The binder covered a largely hydrophobic surface of uracil-DNA glycosylase, where strands offered backbone hydrogen bonds and neighbouring helices presented aliphatic and aromatic side chains. Every structure and binding outcome described here was computed rather than measured.

Target sequence: MQPNAKFPPSLRNMYKELADDIGCVRQTPHLQDWAREGVLLLNTVLTVRQGEANSHRDIGWETFTDEIIKAVSDYKEHVVFILWGKPAQQKIKLIDTSKHCIIKSVHPSPLSAYRGFFGSKPYSKANTYLESVGKSPINWCESEA

Starting binder: QDEDRNPIGMIFPKNEPPFGVPPERDDPELSYTIILDGPNITFRFKDGTKKSLVLKGYYYPPQ

Co-folded model of the target and the binder:
């Protein structure tokens, strides 16, 4: 847990939509409780520098994230993929949509959120799908350790 | 930057079995195995070296 973690504006918008969608209030910039619930966020444009692998050729971040998406699609079932913004949505071709749920949403950035992210209700949509396939819903609310 | 983030949310059903080790993929430029164990992601290369990160949530960079 990082004591000085920044609170990104897109995360503030995600929390605003969370409150409107299912009534949860979250104020922490940290998402470890979501991770414990099975909610993992992967940033496809993370700027990890290439060229640091010791005795090996470089691995690009986008190739790395594509392989993660493919592996999840191949080896898991009934995963909900929430694809925020068009670059994320281009990854649909890597996902077996007969096995998994796709939720497309406008990016939560302040530059785009009023153009369709607010009101998109991704949290309740994910839980509706999980319940429809006999799985427990996600507790999206802030939880104590 | 916030506008540089293109998040994909992956919500795993809670009663899923743990990830097994995925098969080695036939990428002629990148020969490695991906190990997914909840939030832990490890790439194992053919020379035995590993590159790992923990997906603890949005906005955590890899260590």
């Amino acid at each position: 847990m990082q004591p000085n973690a920044k609170f990104p504006p897109s995360l503030r918008n995600m929390y605003k939509e969370l409150a409107d969608d299912i009534g949860c209030v979250r104020q922490t910039p940290h998402l470890q409780d979501w991770a414990r619930e099975g909610v993992l966020l992967l940033n496809t444009v993370l700027t990890v520098r290439q060229g640091e692998a010791n005795s090996h050729r470089d691995i690009g971040w986008e190739t790395f994230t594509d392989e993660i998406i493919k592996a999840v699609s191949d080896y898991k079932e009934h995963v909900v993929f929430i694809l925020w913004g068009k670059p994320a949505q281009q990854k649909i071709k890597l996902i077996d949509t007969s096995k998994h749920c796709i939720i497309k949403s406008v990016h939560p950035s302040p530059l785009s959120a009023y153009r369709g992210f607010f009101g998109s209700k991704p949290y309740s949509k994910a839980n509706t799908y999980l319940e429809s396939v006999g799985k427990s819903p996600i507790n999206w609310c802030e939880s104590e350790a | 930057q916030d506008e540089d983030r293109n998040p994909i949310g992956m919500i795993f059903p809670k009663n899923e079995p743990p990830f097994g080790v995925p098969p080695e993929r036939d990428d002629p430029e990148l020969s490695y195995t991906i190990i997914l164990d909840g939030p832990n992601i490890t790439f194992r290369f053919k020379d035995g070296t590993k590159k790992s990160l923990v997906l603890k949530g949005y906005y955590y960079p890899p260590q």

Each trial compared one substitution in the binder with the baseline, the best design up to that point. Only substitutions said to enter the baseline were carried forward.

## Trial 1: Ile34

Leucine in place of Ile34 altered a third-strand residue that rested on target helix residues Glu67 and Ala71. Predicted affinity was maintained. Leucine only grazed these and target Ile68, suggesting that close packing here mattered little.

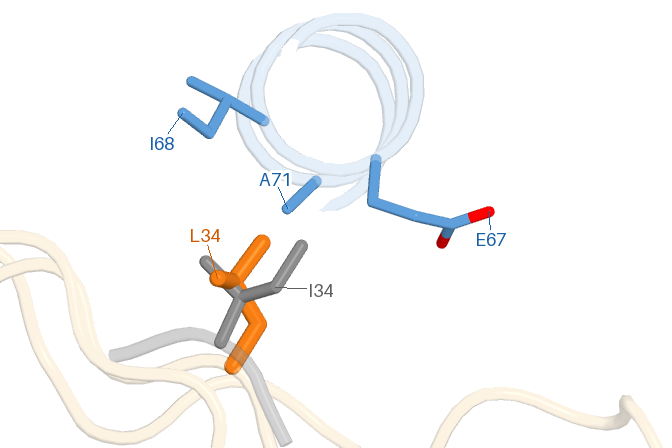
Leucine (orange) in place of Ile34 (gray), with target Glu67, Ile68 and Ala71 (blue). Throughout, dashed lines are the polar contacts of just the one model drawn; only those that persist from model to model count as bonds in the text.

## Trial 2: Gly9

Alanine in place of Gly9 added a methyl group where the first strand paired with the backbone of target Ile82. The prediction showed no real change from the baseline. Alanine kept the pairing and touched target Ile82 and Trp84, a gain perhaps offset by packing lost elsewhere.

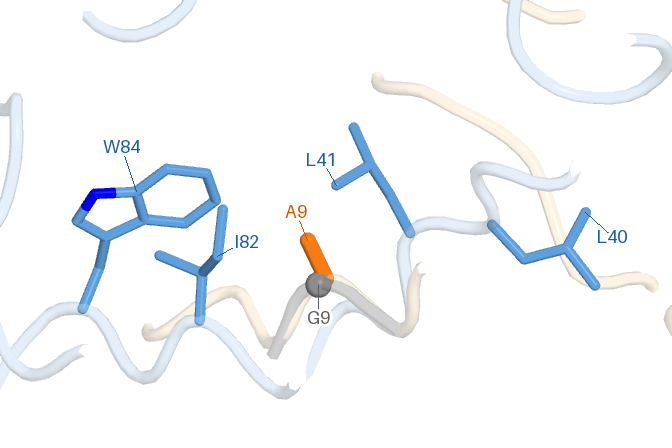
Alanine in place of Gly9, with target Ile82 and Trp84.

## Trial 3: Pro61

Valine in place of Pro61 changed a sixth-strand residue that brushed target Leu46. The model signalled an affinity gain, and the substitution entered the baseline. Valine made no steady target contact, so the benefit may have been indirect: it suits a strand better than proline does. Elsewhere, binder Val21 reached target Ala71, and binder Asp47 formed a salt bridge with target Arg57.

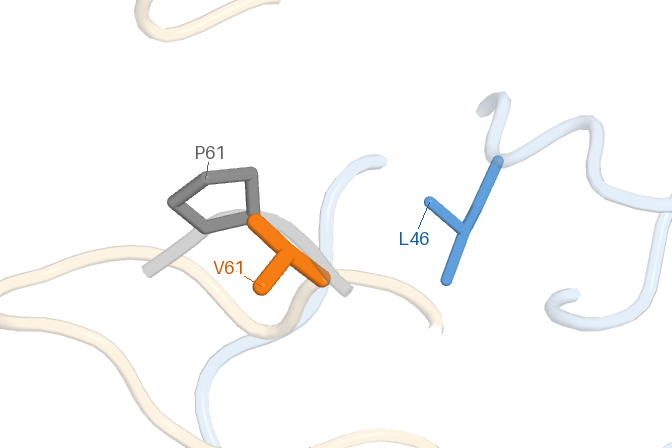
Valine in place of Pro61, with target Leu46.

## Trial 4: Tyr60

Phenylalanine in place of Tyr60 removed the hydroxyl from a sixth-strand ring lying on target Leu40, Leu41 and Leu42. Binding was predicted to weaken. The complex could not be modelled reliably, so the hydroxyl's apparent value went unexplained.

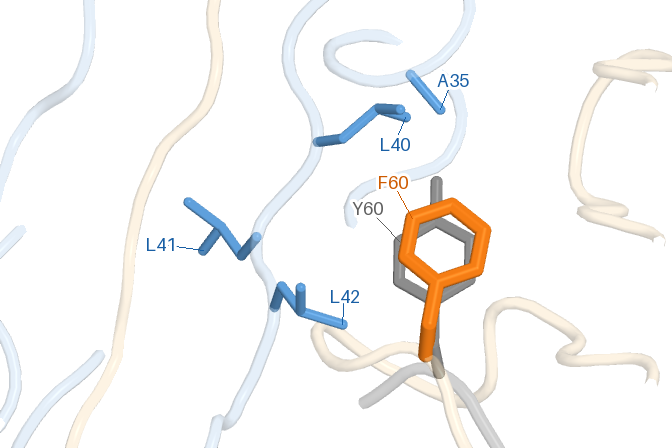
Phenylalanine in place of Tyr60, with target Leu40, Leu41 and Leu42.

## Trial 5: Phe43

Leucine in place of Phe43 removed a fourth-strand ring that met target Trp61, Phe64 and Ile68. The variant bound worse in the prediction. Leucine reached only Phe64 of the three, probably because it could not span the helical patch as the ring had.

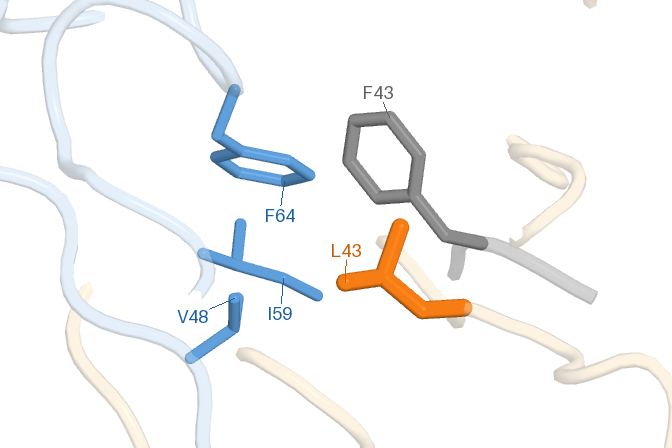
Leucine in place of Phe43, with the old binder overlaid on the new pose and target Val48, Ile59 and Phe64.

## Trial 6: Arg5

Leucine in place of Arg5 removed a charge from a loop residue touching target Asn43. Computed affinity held level. Leucine met target Pro8 and Leu11, but binder Pro7 lost its backbone bond to target Trp84, possibly cancelling any benefit.

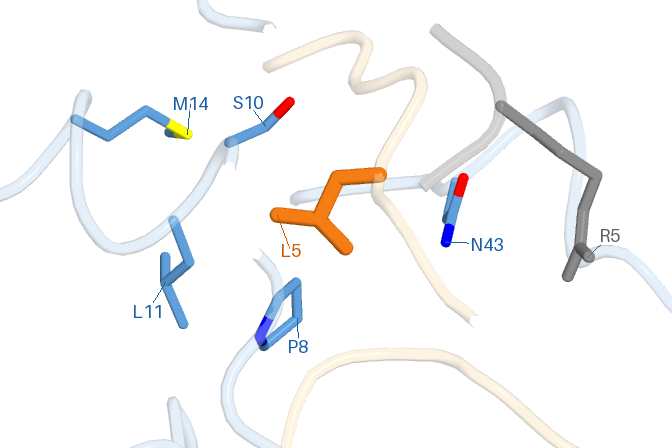
Leucine in place of Arg5, with the old binder overlaid on the new pose and target Pro8, Leu11 and Asn43.

## Trial 7: Gly57

Tryptophan in place of Gly57 enlarged a loop residue that shared a backbone hydrogen bond with target Leu31. The prediction was a step back from the baseline. No dependable arrangement emerged, leaving no contacts to inspect; the loop may have needed glycine's small size or flexibility.

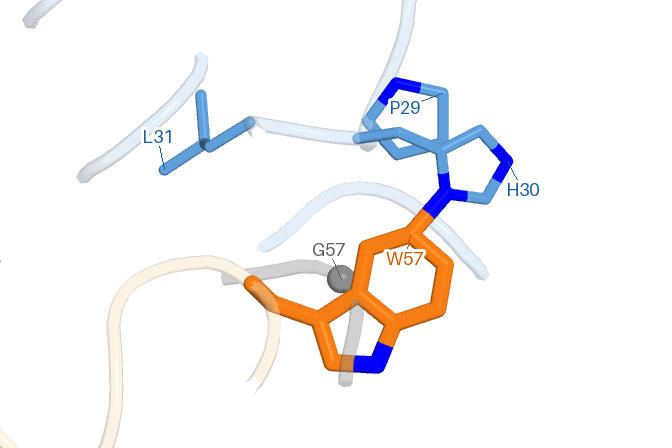
Tryptophan in place of Gly57, with target Pro29, His30 and Leu31.

## Trial 8: Asn6

Glutamate in place of Asn6 put a charge on a loop residue contacting target Thr44, Pro87 and His107. The model pointed to an affinity loss. Glutamate kept backbone bonding to target Thr44 and touched Pro87 and Ala88, but lost His107. The site may have preferred a shorter, neutral side chain.

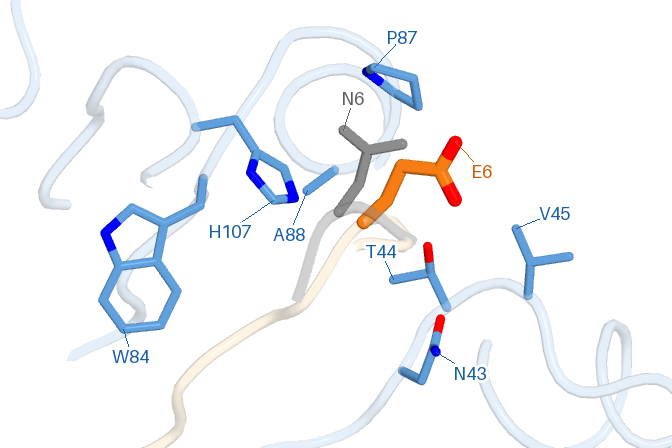
Glutamate in place of Asn6, with target Thr44, Pro87, Ala88 and His107.

## Trial 9: Gly9

Lysine in place of Gly9 introduced a long side chain at the backbone pairing with target Ile82. The substitution was expected to loosen binding. The pairing survived, and lysine lay against target Leu41, Ile82 and Trp84. Since alanine had been tolerated, the likely cost was bulk or charge among these hydrophobic residues.

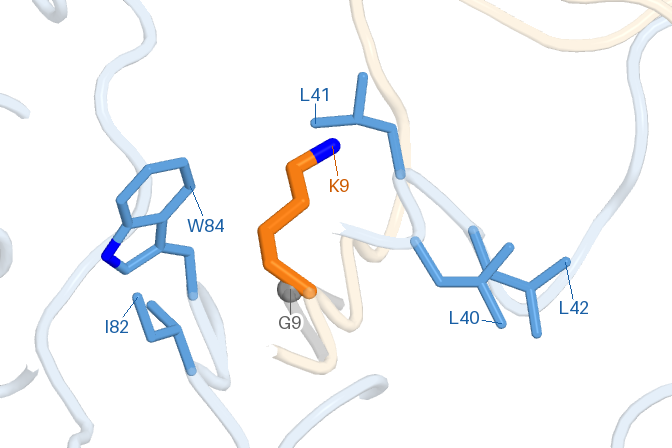
Lysine in place of Gly9, with target Leu41, Ile82 and Trp84.

## Trial 10: Arg5

Glutamine in place of Arg5 set a neutral amide at the loop contact with target Asn43. The variant was predicted to bind about equally well. Glutamine hydrogen-bonded to that asparagine, but such bonds often yield little because they replace bonds to water.

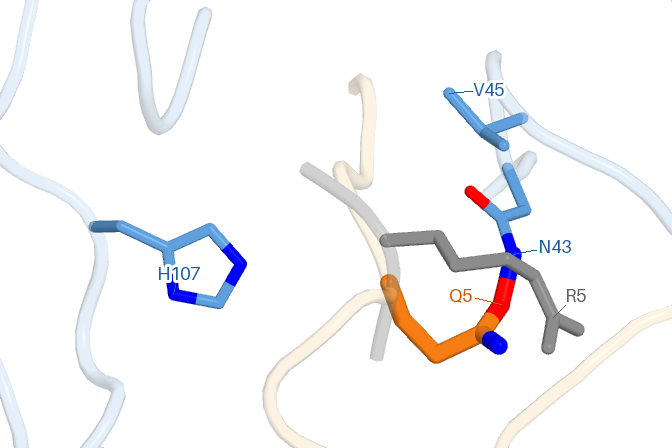
Glutamine in place of Arg5, with target Asn43 and His107.

## Trial 11: Pro23

Valine in place of Pro23 changed a second-strand residue with no consistent target contact in the baseline. Predicted affinity increased, and the substitution entered the baseline. Valine packed against target Glu67 and may also have made the strand more regular. Binder Asp47 lost its salt bridge to target Arg57, which was apparently dispensable.

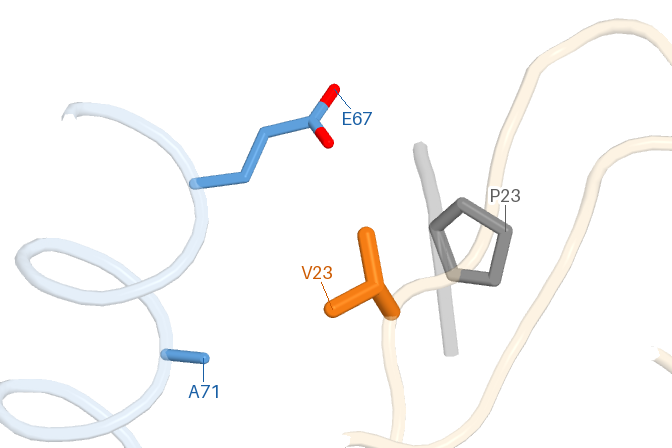
Valine in place of Pro23, with target Glu67 and Ala71.

## Trial 12: Asp4

Tyrosine in place of Asp4 enlarged a loop residue that skimmed target Pro8, Ser10 and His107. The computed result roughly matched the baseline. Tyrosine lay against target Ser10, Leu11, Met14 and Asn43, but ordering a loop near the chain's end may have cost what these contacts returned.

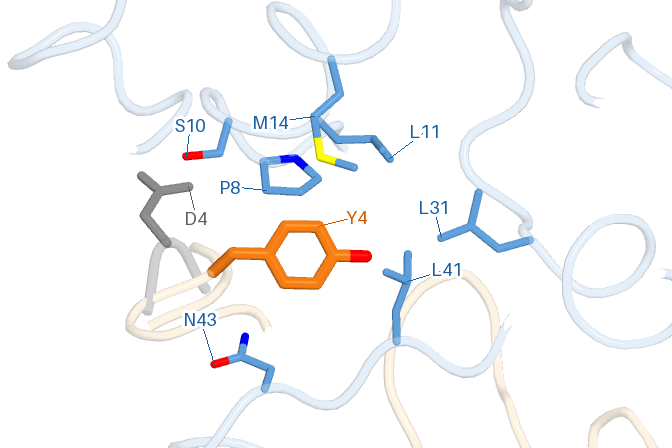
Tyrosine in place of Asp4, with target Ser10, Leu11, Met14 and Asn43.

## Trial 13: Arg5

Asparagine in place of Arg5 shortened the loop side chain resting on target Asn43. The model indicated little effect on affinity. Asparagine touched target Val45 instead. With leucine and glutamine also tolerated, the position seemed undemanding.

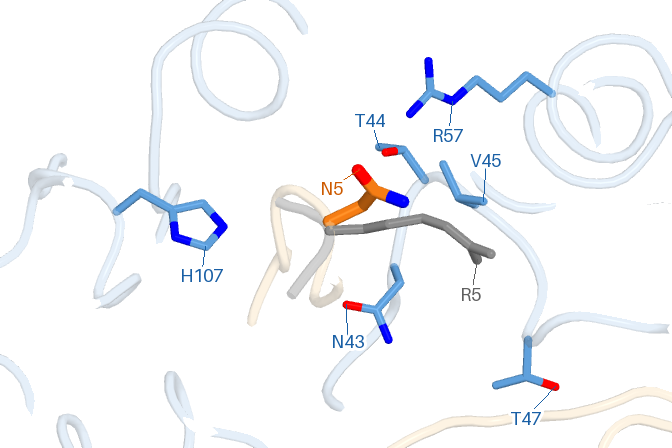
Asparagine in place of Arg5, with target Asn43 and Val45.

## Trial 14: Phe19

Valine in place of Phe19 removed a second-strand ring that leaned on target Lys76. Binding was expected to be much the same. Valine scarcely reached that lysine, implying that the ring's contact had contributed little.

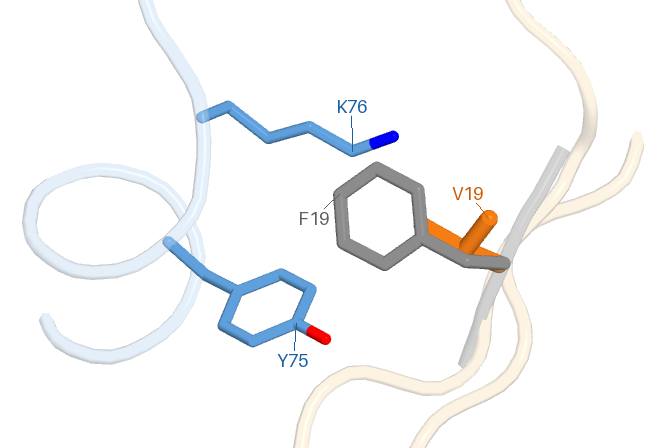
Valine in place of Phe19, with target Tyr75 and Lys76.

## Trial 15: Pro13

Aspartate in place of Pro13 added a charge to a loop touching target His78, Val79 and Lys135. The modelled variant bound about as well as the baseline. Aspartate kept only the lysine contact, but binder Met10 gained packing against target Ile68 and Ile69, perhaps compensating.

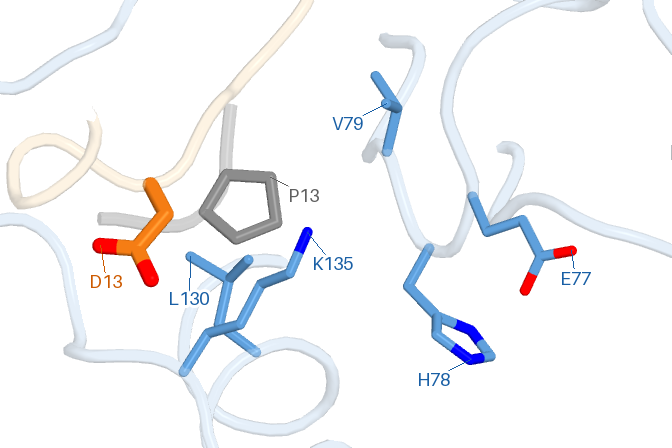
Aspartate in place of Pro13, with target His78, Val79 and Lys135.

## Trial 16: Leu53

Phenylalanine in place of Leu53 enlarged a fifth-strand residue touching target Leu46. Predicted affinity stayed about the same. The ring also reached target Val48, while binder Ile8 lost target Thr44 and Lys91, possibly an even trade.

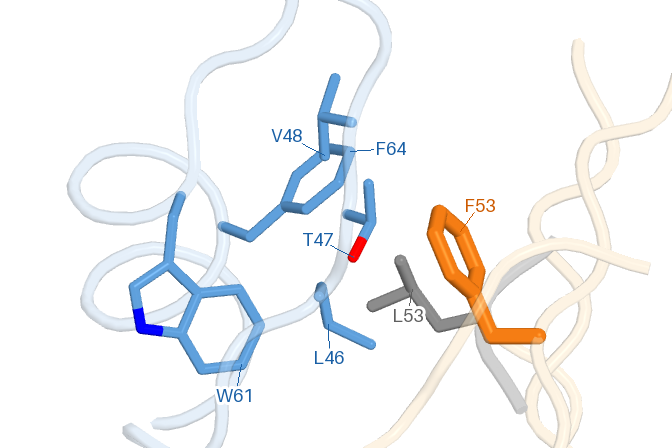
Phenylalanine in place of Leu53, with target Leu46 and Val48.

## Trial 17: Pro62

Leucine in place of Pro62 changed a sixth-strand residue that lacked a stable target contact in the baseline. The prediction was a large improvement, and the substitution entered the baseline. Leucine settled against target Trp61 and Phe64, and binder Leu36 gained contact with target Ala71, although some contacts elsewhere lapsed. Covering the aromatic patch probably drove the gain, perhaps helped by removing proline from the strand.

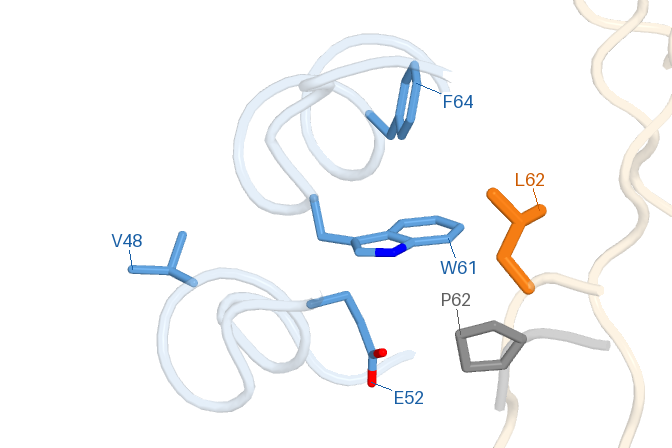
Leucine in place of Pro62, with target Trp61 and Phe64.

## Trial 18: Met10

Isoleucine in place of Met10 introduced branching at a first-strand residue lying among target Leu40, Leu42, Ile68, Val72 and Phe81. The model registered no clear shift in affinity. Isoleucine touched only Leu40 and Phe81 of these but kept the backbone bond to Leu40, which may have sufficed.

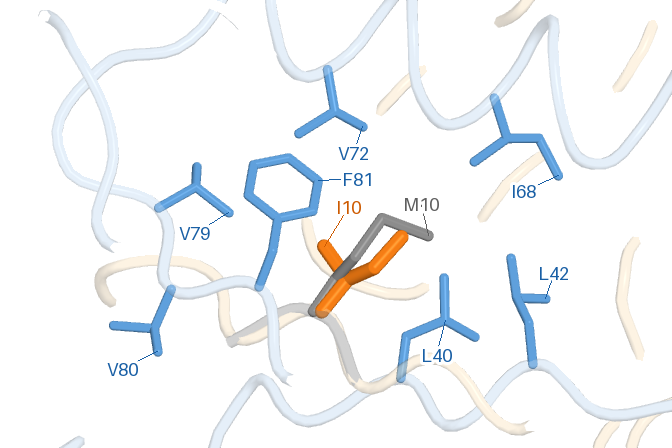
Isoleucine in place of Met10, with target Leu40, Leu42, Val72 and Phe81.

## The resulting design

The best design carried valine in place of Pro23, valine in place of Pro61 and leucine in place of Pro62. It was predicted to bind far better than the starting binder, and its interface was modelled with confidence.

Final binder: QDEDRNPIGMIFPKNEPPFGVPVERDDPELSYTIILDGPNITFRFKDGTKKSLVLKGYYYVLQ

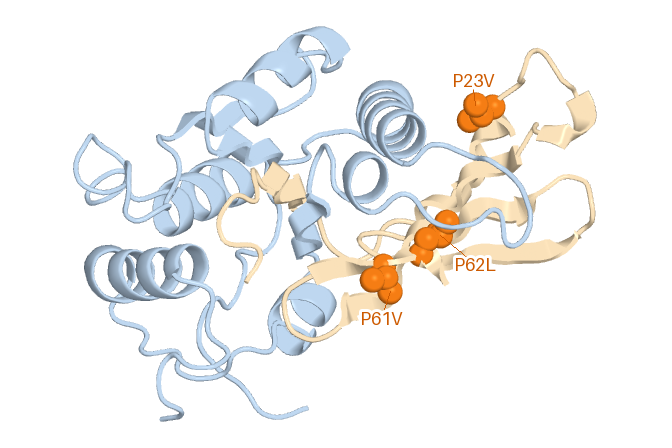
The whole final complex, with the target pale blue, the binder pale orange and binder Val23, Val61 and Leu62 as orange spheres.

The predictions favored a binder whose first strand, Pro7 to Ile11, paired with the target's strands while Ile8, Met10 and Ile11 supplied hydrophobic packing. At the target's Trp61 and Phe64 patch, they favored an aromatic ring at binder position 43 and leucine at 62. Valine was preferred to proline at binder strand positions 23 and 61.

They also favored keeping binder Tyr60, Gly57 and Asn6, with glycine or alanine at position 9. The changes to avoid were a long, charged side chain at 6 or 9, a bulky one at 57, and loss of the ring at 43 or the hydroxyl at 60. Binder positions 4, 5, 10, 13, 19, 34 and 53 accepted the alternatives tried without predicted benefit, even where these added contacts.